Researcher: The target is the DJ-1/PfpI domain-containing protein from Endogonaceae.
Target sequence: MSQKRALVLITDGADEIQVTVTANVLRRANINVVVAGVALKNPAYAECSRGVKIIPDISFEHKTPDWDQVGSQ
Starting nanobody, the first parent sequence: QVQLVESGGGSVQAGGSLRLSCAASGSTGRNLFSAWFRQAPGKGREGVAVIASKPYYTDAVKGRFTISQDNAKNTLYLQMNSLKPEDTAMYYCAAAYDDDDDDSTDWENFFQYWGQGTQVTVSS

Predicted starting complex, target first:
């Protein structure tokens, strides 16, 4: 069964309600959602506009554990 | 199946410019996301830029590199200006398409297709 995909980008200062609701709604619609961090001061998390810290699924500033496997295909 | 072929790599002195191209062929679906990654010798592969609804860049290249697409030619570009020796790496394009061949089970396989890479060497 084919599953649609979405990439949700997150940076420091992002609106945590918008990011979280977007991911929730899309995942409830059976969409494969990846939250990707870009340009994070701390690569481990995005510090959102109201202080919530969100851990992205992948970060473009760091190699993820599985990028070598993806990249070697 | 989609095939991605990078071109435009080469050797340039620091401060120079290069433009990389990634030509896509064999598409049966809609291109969802495209990105450039790079891998320096002895290091892991890292993201450089991604384009979805708009472009995004890592801090290392922001202001110097520009990612763009020409959908009529099915080609992804990376304009690299003000190059530094630390930009020396093998550069790869990657893409995700909305097609029926997706057997990805999680986020690790989000980019389905990868090019073989083009070498960029920046000398001081």
């Amino acid at each position: 069964m084919s599953q649609k995909r979405a990439l949700v980008l997150i940076t420091d200062g992002a609106d945590e309600i918008q990011v979280t609701v977007t991911a929730n709604v899309l995942r409830r619609a059976n969409i494969n959602v990846v939250v990707a961090g870009v340009a994070l001061k701390n690569p481990a998390y995005a510090e959102c506009s109201r202080g919530v810290k969100i851990i992205p699924d992948i970060s473009f500033e760091h190699k993820t554990p599985d990028w070598d496997q993806v990249g070697s295909q | 199946q989609v095939q991605l072929v990078e071109s435009g790599g080469g050797s340039v002195q620091a401060g120079g410019s290069l433009r990389l191209s990634c030509a896509a062929s064999g598409s049966t679906g809609r291109n969802l996301f495209s990105a450039w990654f790079r891998q320096a010798p002895g290091k892991g592969r890292e993201g450089v830029a991604v384009i979805a609804s708009k472009p995004y860049y890592t801090d290392a290249v922001k202001g110097r590199f520009t990612i763009s697409q020409d959908n009529a030619k099915n080609t992804l570009y990376l304009q690299m200006n003000s190059l530094k020796p630390e930009d020396t790496a093998m550069y790869y394009c990657a893409a995700a398409y909305d097609d029926d061949d997706d057997d990805s089970t999680d986020w690790e396989n989000f980019f389905q297709y990868w090019g073989q890479g083009t070498q960029v060497t920046v000398s001081s």
Every structure and binding effect discussed here is a computed prediction, not a laboratory measurement. Numbering simply runs along each chain. The first candidate carries Y56L in CDR2 and D102E, S104V and E108H in CDR3. What do the old residues touch, and what follows?

Modeller: Y56 packs against the target's L9 and V38, D102 forms a salt bridge with its R5, and S104 grazes its N32. E108 lies against the target's D66, another acid. Predicted affinity falls, so the parent sequence stays. The model can't place the new side chains reliably. D102E keeps its negative charge, so the contacts don't show which change matters.

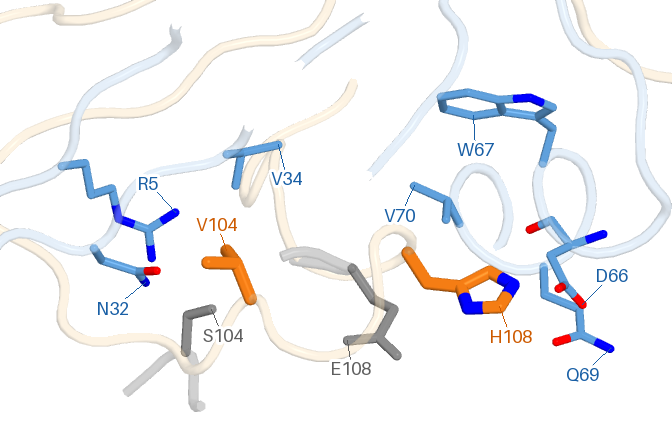
E108H and S104V near the target's D66, N32 and V34, with the old side chains gray, the new ones orange and the target's residues blue. Here and below, any dashes link polar atoms that lie close in one sampled model; the text goes by what most predictions agree on, which may be fewer bonds.

Researcher: Next, four CDR3 changes: T105S, W107L, F110W and F111K.

Modeller: T105 has no steady contact. W107 packs on the target's V34, I58 and T64, while F111 packs on its F60. F110 covers R5, L7 and V34, and its backbone hydrogen-bonds to R5. This candidate is predicted to weaken binding, and the parent sequence remains. No trustworthy new contacts emerge. One likely problem is K111, which puts a charge where an aromatic ring had met F60.

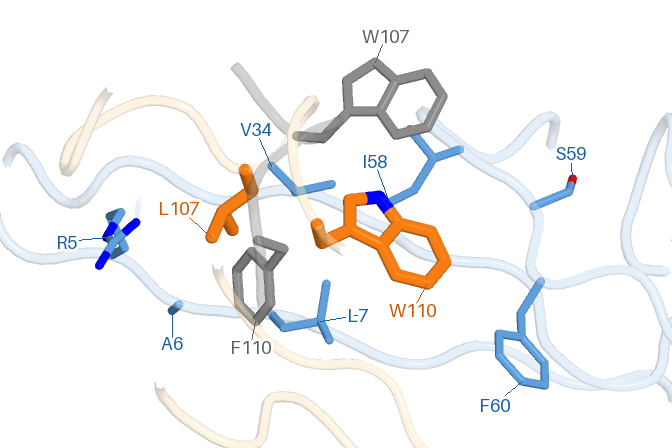
W107L and F110W beside the target's R5, L7, V34 and I58.

Researcher: What about A52D in CDR2 with W107P in CDR3?

Modeller: A52 has no steady target contact; W107 has the V34, I58 and T64 packing already described. The pair is predicted to diminish binding and isn't carried forward. Its placement is too uncertain to read contacts from. Proline offers less surface than tryptophan, which may cost something, but the two changes can't be separated.

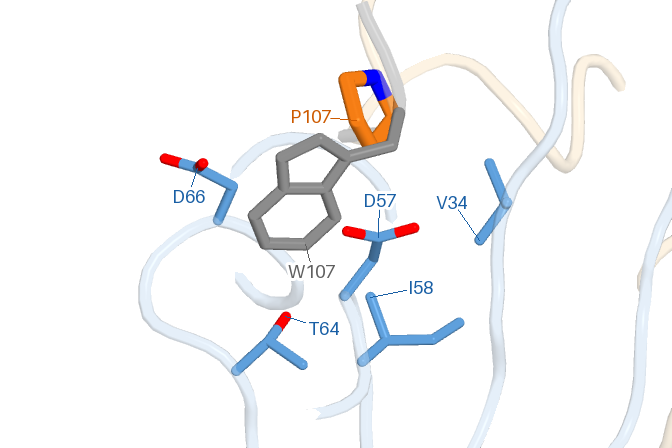
W107P near the target's V34, I58 and T64, with the variant laid onto the earlier pose.

Researcher: Now F33W in CDR1, Y57W in CDR2, and D98E and N109L in CDR3.

Modeller: F33 packs on the target's A6 and L7. Y57 lightly touches V38 and A39, D98 makes a salt bridge with K4, and N109 brushes R5. The combination is predicted to destabilize the complex, leaving the parent sequence in place. Its new contacts are unresolved. The bulkier W33 may crowd A6 and L7, though that is only an inference.

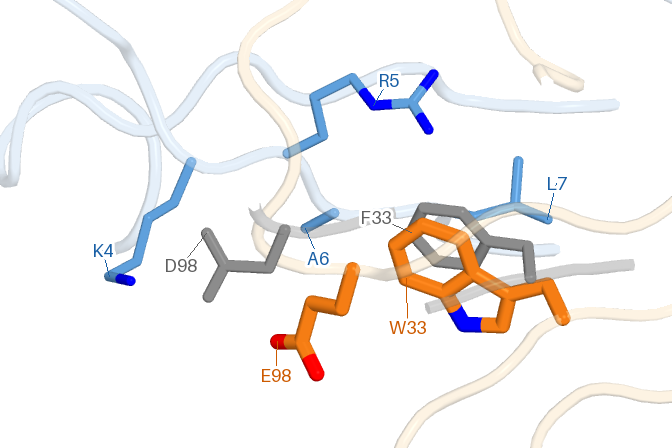
F33W and D98E near the target's K4, A6 and L7.

Researcher: The next candidate has V50A in CDR2 and F110G in CDR3.

Modeller: V50 packs on the target's L9 and F60. F110 has its packing on R5, L7 and V34, plus the backbone bond to R5. Predicted affinity falls, and the parent sequence is kept. The variant's pose is unreliable, but both changes remove nonpolar surface, a likely reason for the loss.

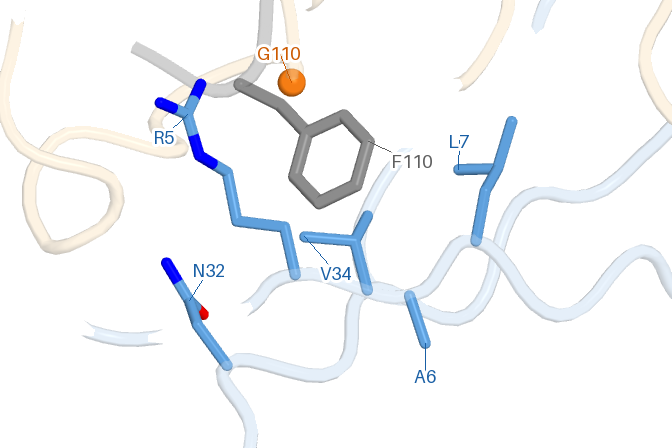
F110G near the target's R5, L7 and V34, with the variant laid onto the earlier pose.

Researcher: And Y57I in CDR2 with D100E, W107L and F110W in CDR3?

Modeller: Y57 only grazes the target's V38 and A39, and D100 only grazes S2. W107 and F110 supply the broader packing, on V34, I58 and T64 and on R5, L7 and V34. Binding is predicted to weaken, so these changes are dropped. The model settles on no dependable arrangement. W107L and F110W have now appeared together twice, but never in isolation, so the cause stays open.

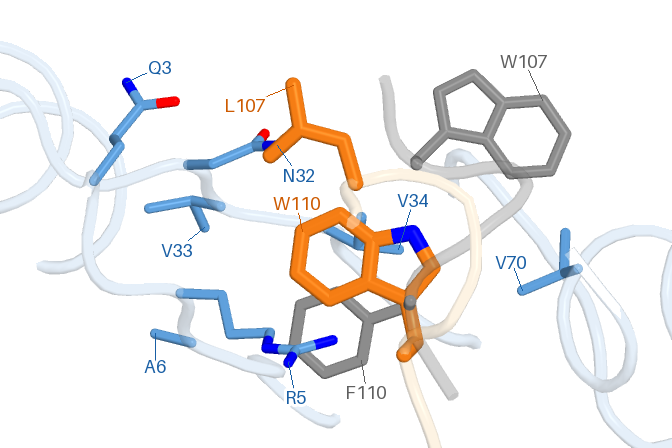
F110W and W107L near the target's R5, A6, V34 and V70.

Researcher: Consider Y56L in CDR2 with Y97E, F110Y and Q112E in CDR3.

Modeller: Y56 packs on the target's L9 and V38, while Y97 has no steady contact. F110 packs on R5, L7 and V34 and bonds to R5 through its backbone; Q112 also packs on R5. The candidate is predicted to diminish binding, and the parent sequence holds. New contacts can't be assigned. An acid at 112 should suit the positive R5, so charge there doesn't explain the result.

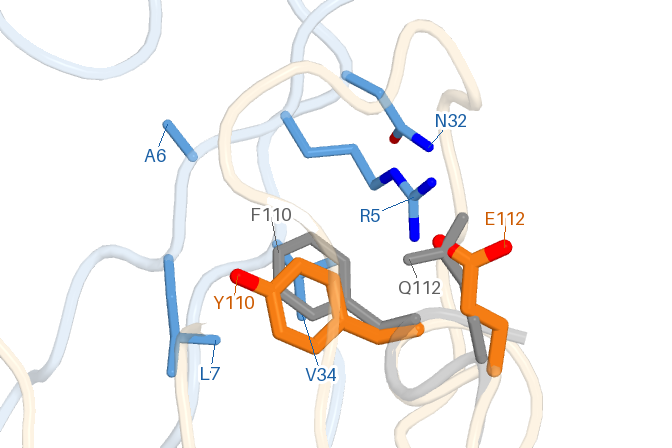
F110Y and Q112E near the target's R5, L7 and V34, with the variant laid onto the earlier pose.

Researcher: Next come D99Y, D100R, N109L and F110M, all in CDR3.

Modeller: D99 and D100 lightly touch the target's S2, and N109 lightly touches R5. F110 is the main contact of the four, against R5, L7 and V34, with its backbone bond to R5. Together the changes are predicted to destabilize the complex and aren't kept. Again, the new interface is unclear. Replacing two acids makes the loop less negative near the basic K4 and R5, a possible cost.

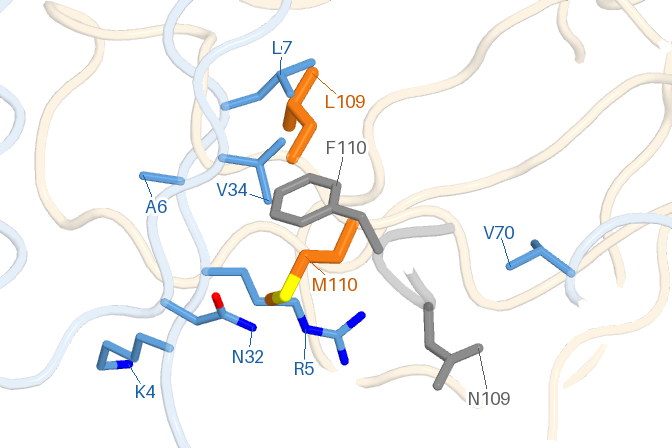
F110M and N109L near the target's R5, L7 and V34, with the variant laid onto the earlier pose.

Researcher: How about Y97A, D102I, E108R and F110W, also in CDR3?

Modeller: Y97 lacks a steady contact, D102 pairs with the target's R5 in a salt bridge, and E108 sits against the like-charged D66. F110 packs on R5, L7 and V34 and has its backbone bond to R5. Predicted affinity falls; the parent sequence doesn't change. The new side chains have no reliable positions. I102 has no charge with which to replace the R5 salt bridge, one plausible contributor.

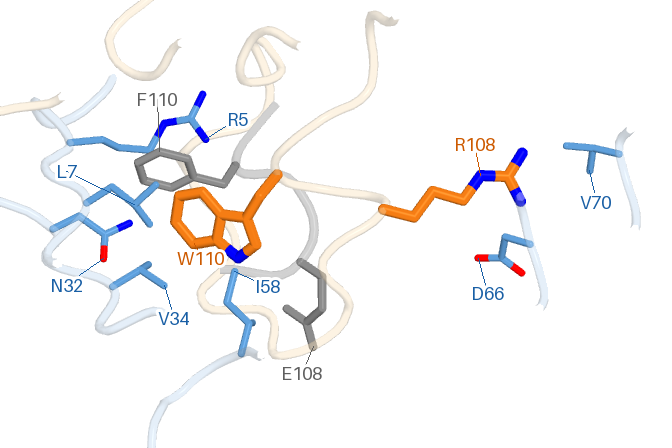
F110W and E108R near the target's R5, V34 and D66.

Researcher: Then T58A in CDR2 and Q112N in CDR3.

Modeller: T58 packs on the target's F60 and E61, and Q112 packs on R5. This pair is predicted to weaken binding, so neither change is retained. The replacement contacts remain unknown. A58 is smaller and less polar than threonine, which may leave F60 and E61 less well covered.

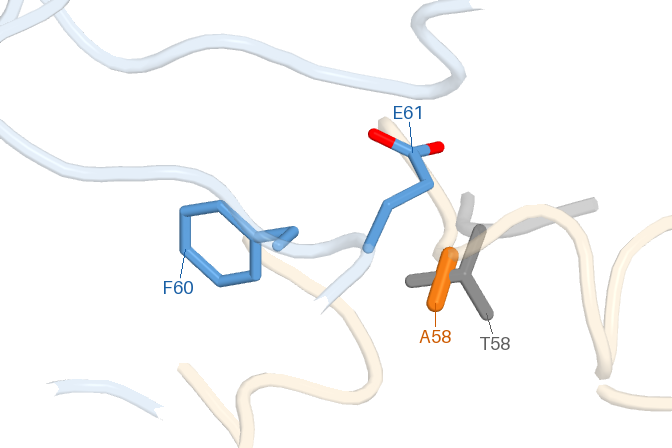
T58A near the target's F60 and E61.

Researcher: Another CDR3 set: D99Y, D106N, F110M and Q112E.

Modeller: D99 grazes the target's S2, and D106 has no steady contact. F110 packs on R5, L7 and V34 and bonds to R5 through its backbone, while Q112 packs on R5. The set is predicted to diminish binding, and the parent sequence continues. With no dependable pose, the contacts don't explain why.

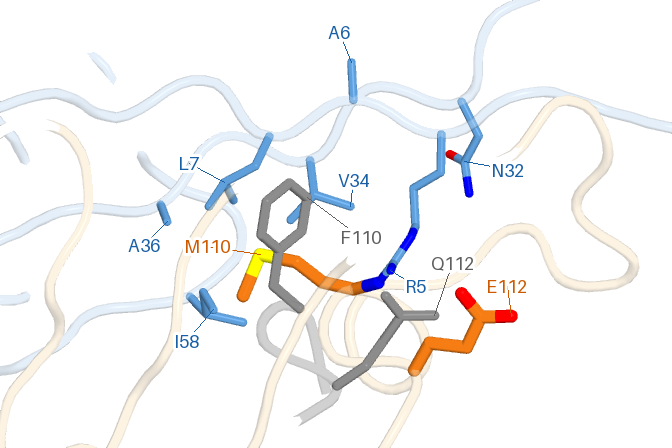
F110M and Q112E near the target's R5, L7 and V34.

Researcher: What of D98Y and F111T in CDR3?

Modeller: D98 forms the salt bridge with the target's K4, and F111 packs on F60. The complex is predicted to be destabilized, and both changes are set aside. The model gives no firm new contacts. Y98 lacks the negative charge that paired with K4, a likely loss.

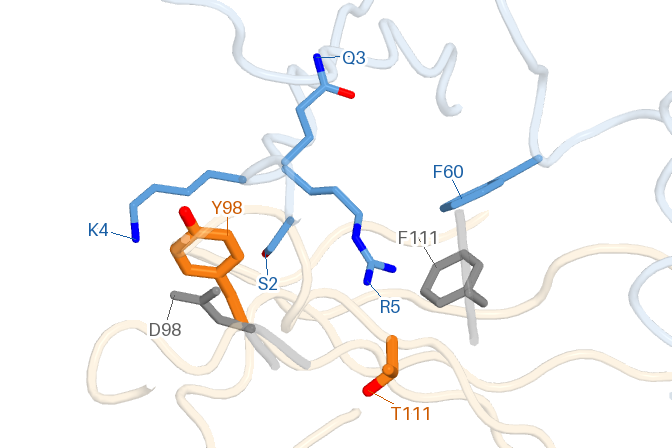
D98Y and F111T near the target's K4 and F60, with the variant laid onto the earlier pose.

Researcher: W107P returns, this time with F110I.

Modeller: W107 packs on the target's V34, I58 and T64. F110 packs on R5, L7 and V34, with its backbone bonded to R5. Predicted affinity rises, and this candidate becomes the parent sequence. P107 keeps only the V34 contact; I110 keeps R5, V34 and the backbone bond. Elsewhere, the binder's A35 gains packing on F60, R45 on D68, and Y56 on T11. I110 probably helps by staying nonpolar beside V34, but the pair isn't separated.

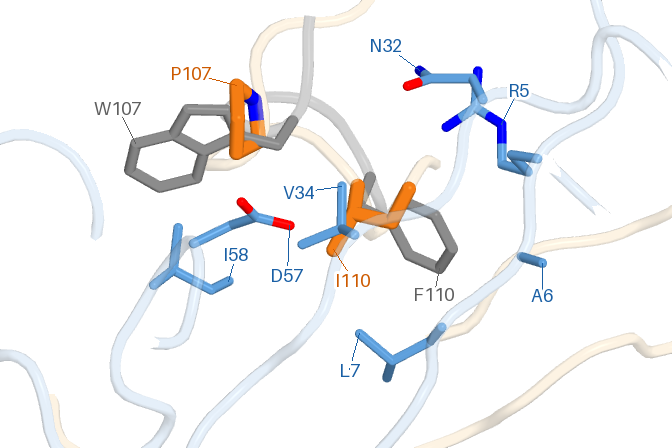
F110I and W107P near the target's R5, L7, V34 and I58.

Researcher: On that new parent, try A52D in CDR2 with A96G, N109G and Q112N in CDR3.

Modeller: A52 lightly touches the target's L9 and L7. A96 and N109 each brush R5, and Q112 packs on it. The four changes are predicted to boost binding by a large margin, and all are carried forward. D52 still grazes L9, G96 still grazes R5, and N112 still packs there. The backbones of G109 and Y97 now bond to R5, and that of R45 to T64 and W67. In exchange, R45 loses its D68 packing, P107 its V34 packing, and I110 its backbone bond to R5. The added backbone bonds may explain the gain, but no single change earns the credit.

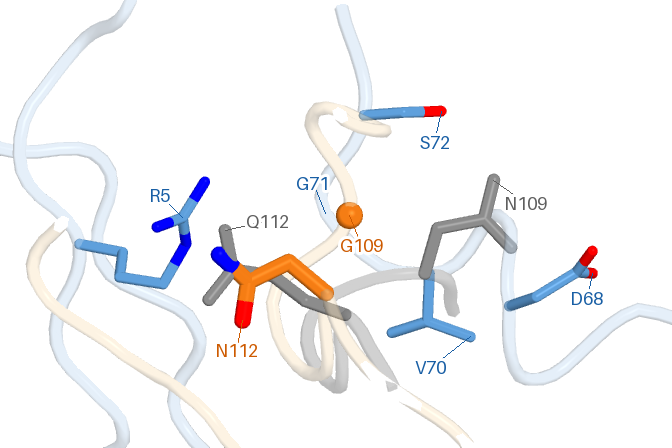
N109G and Q112N near the target's R5, G71 and S72.

Researcher: Now Y57W in CDR2 and E108T in CDR3.

Modeller: Y57 lightly touches the target's V38 and A39. E108 now has only light contacts, with R5, N32, G71, S72 and Q73. Binding is predicted to weaken, and the parent sequence stands. W57 keeps the same light touches, while T108 reaches only G71 and S72. Threonine is smaller and uncharged, which may explain the lost contact with R5.

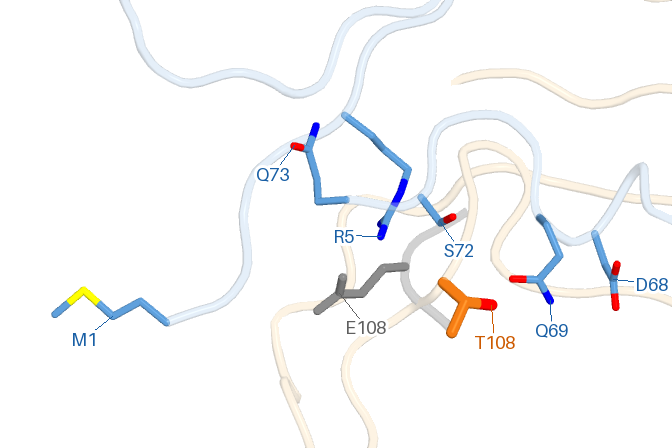
E108T near the target's R5, S72 and Q73.

Researcher: Next, S53G in CDR2 with G96A, G109N and I110V in CDR3.

Modeller: S53 has no steady contact, and G96 grazes the target's R5. G109 bonds to R5 through its backbone. I110 packs on R5, A6, L7, V34 and V70, and also shares a backbone-to-backbone bond with V70. Predicted affinity falls sharply, so the parent sequence stays. The pose shifts: V110 packs only on V34, N109 merely brushes R5, and R45 loses both backbone bonds. A35 also loses F60. D100 gains a salt bridge with R5, evidently not enough to compensate. The smaller V110 may contribute, but the changes came together.

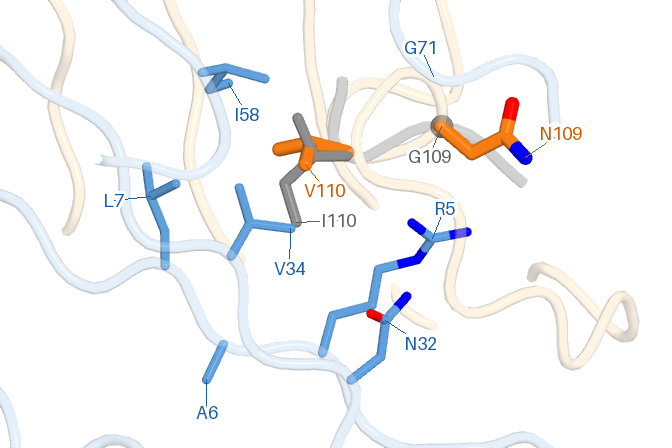
I110V and G109N near the target's R5, L7, V34 and G71.

Researcher: And F33K in CDR1, Y56L in CDR2, and D98V and E108A in CDR3?

Modeller: F33 packs on the target's A6 and L7, and Y56 on L9, T11 and V38. D98 packs on K4 and forms a salt bridge with it; E108 makes light contacts with R5, N32, G71, S72 and Q73. The candidate is predicted to weaken binding severely and isn't adopted. No reliable new contacts can be read. K33 puts a charge against nonpolar A6 and L7, while V98 gives up the charge that paired with K4, so a combined loss seems likely.

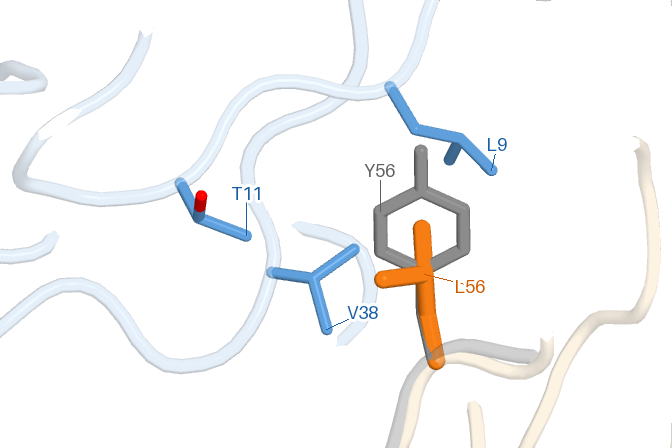
Y56L near the target's L9, T11 and V38, with the variant laid onto the earlier pose.

Researcher: That was the last candidate. Which sequence is best overall?

Modeller: The one carrying W107P, F110I, A52D, A96G, N109G and Q112N. It is predicted to bind far more strongly than the starting nanobody.
Final sequence: QVQLVESGGGSVQAGGSLRLSCAASGSTGRNLFSAWFRQAPGKGREGVAVIDSKPYYTDAVKGRFTISQDNAKNTLYLQMNSLKPEDTAMYYCAAGYDDDDDDSTDPEGIFNYWGQGTQVTVSS

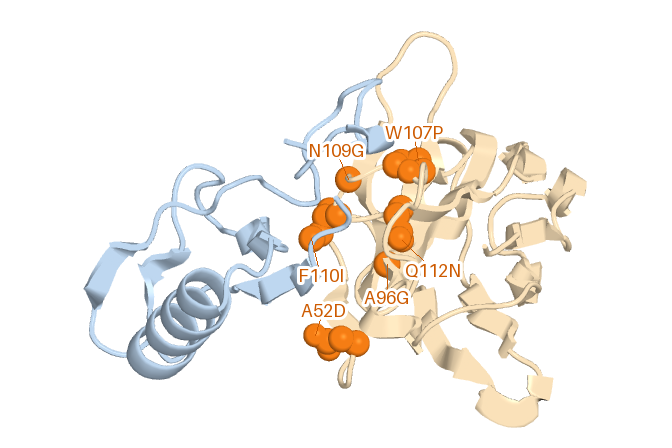
The whole final complex, with the target pale blue, the binder pale orange and the side chains that differ from the start as orange spheres.

Researcher: What does this target seem to want from a binder?

Modeller: The predictions favor nonpolar side chains over its nonpolar patches: F33 on A6 and L7, V50 on L9 and F60, and F111 on L7 and W67. Y56 suits L9, T11 and V38; Y56L appears only in weaker candidates. At 110, isoleucine is in the best design, while W, Y, M, G and V all appear in weaker ones, always with other changes.

The basic end favors an acid at 98 to pair with K4. Aspartate is the safer choice, since even D98E comes in a weaker set. Near R5, the predictions favor G109, whose backbone bonds there, and N112, which packs there. Q112N also appears in a weaker pair with T58A, so keeping T58 against F60 and E61 looks prudent.

What to avoid is a charge in the nonpolar patches, as in F33K or F111K, or the loss of the charge at 98. Context matters too: A52D and W107P together weaken the starting design's predicted binding, yet both sit in the best one. Because every candidate combines changes, these are leads to test one at a time, not settled rules.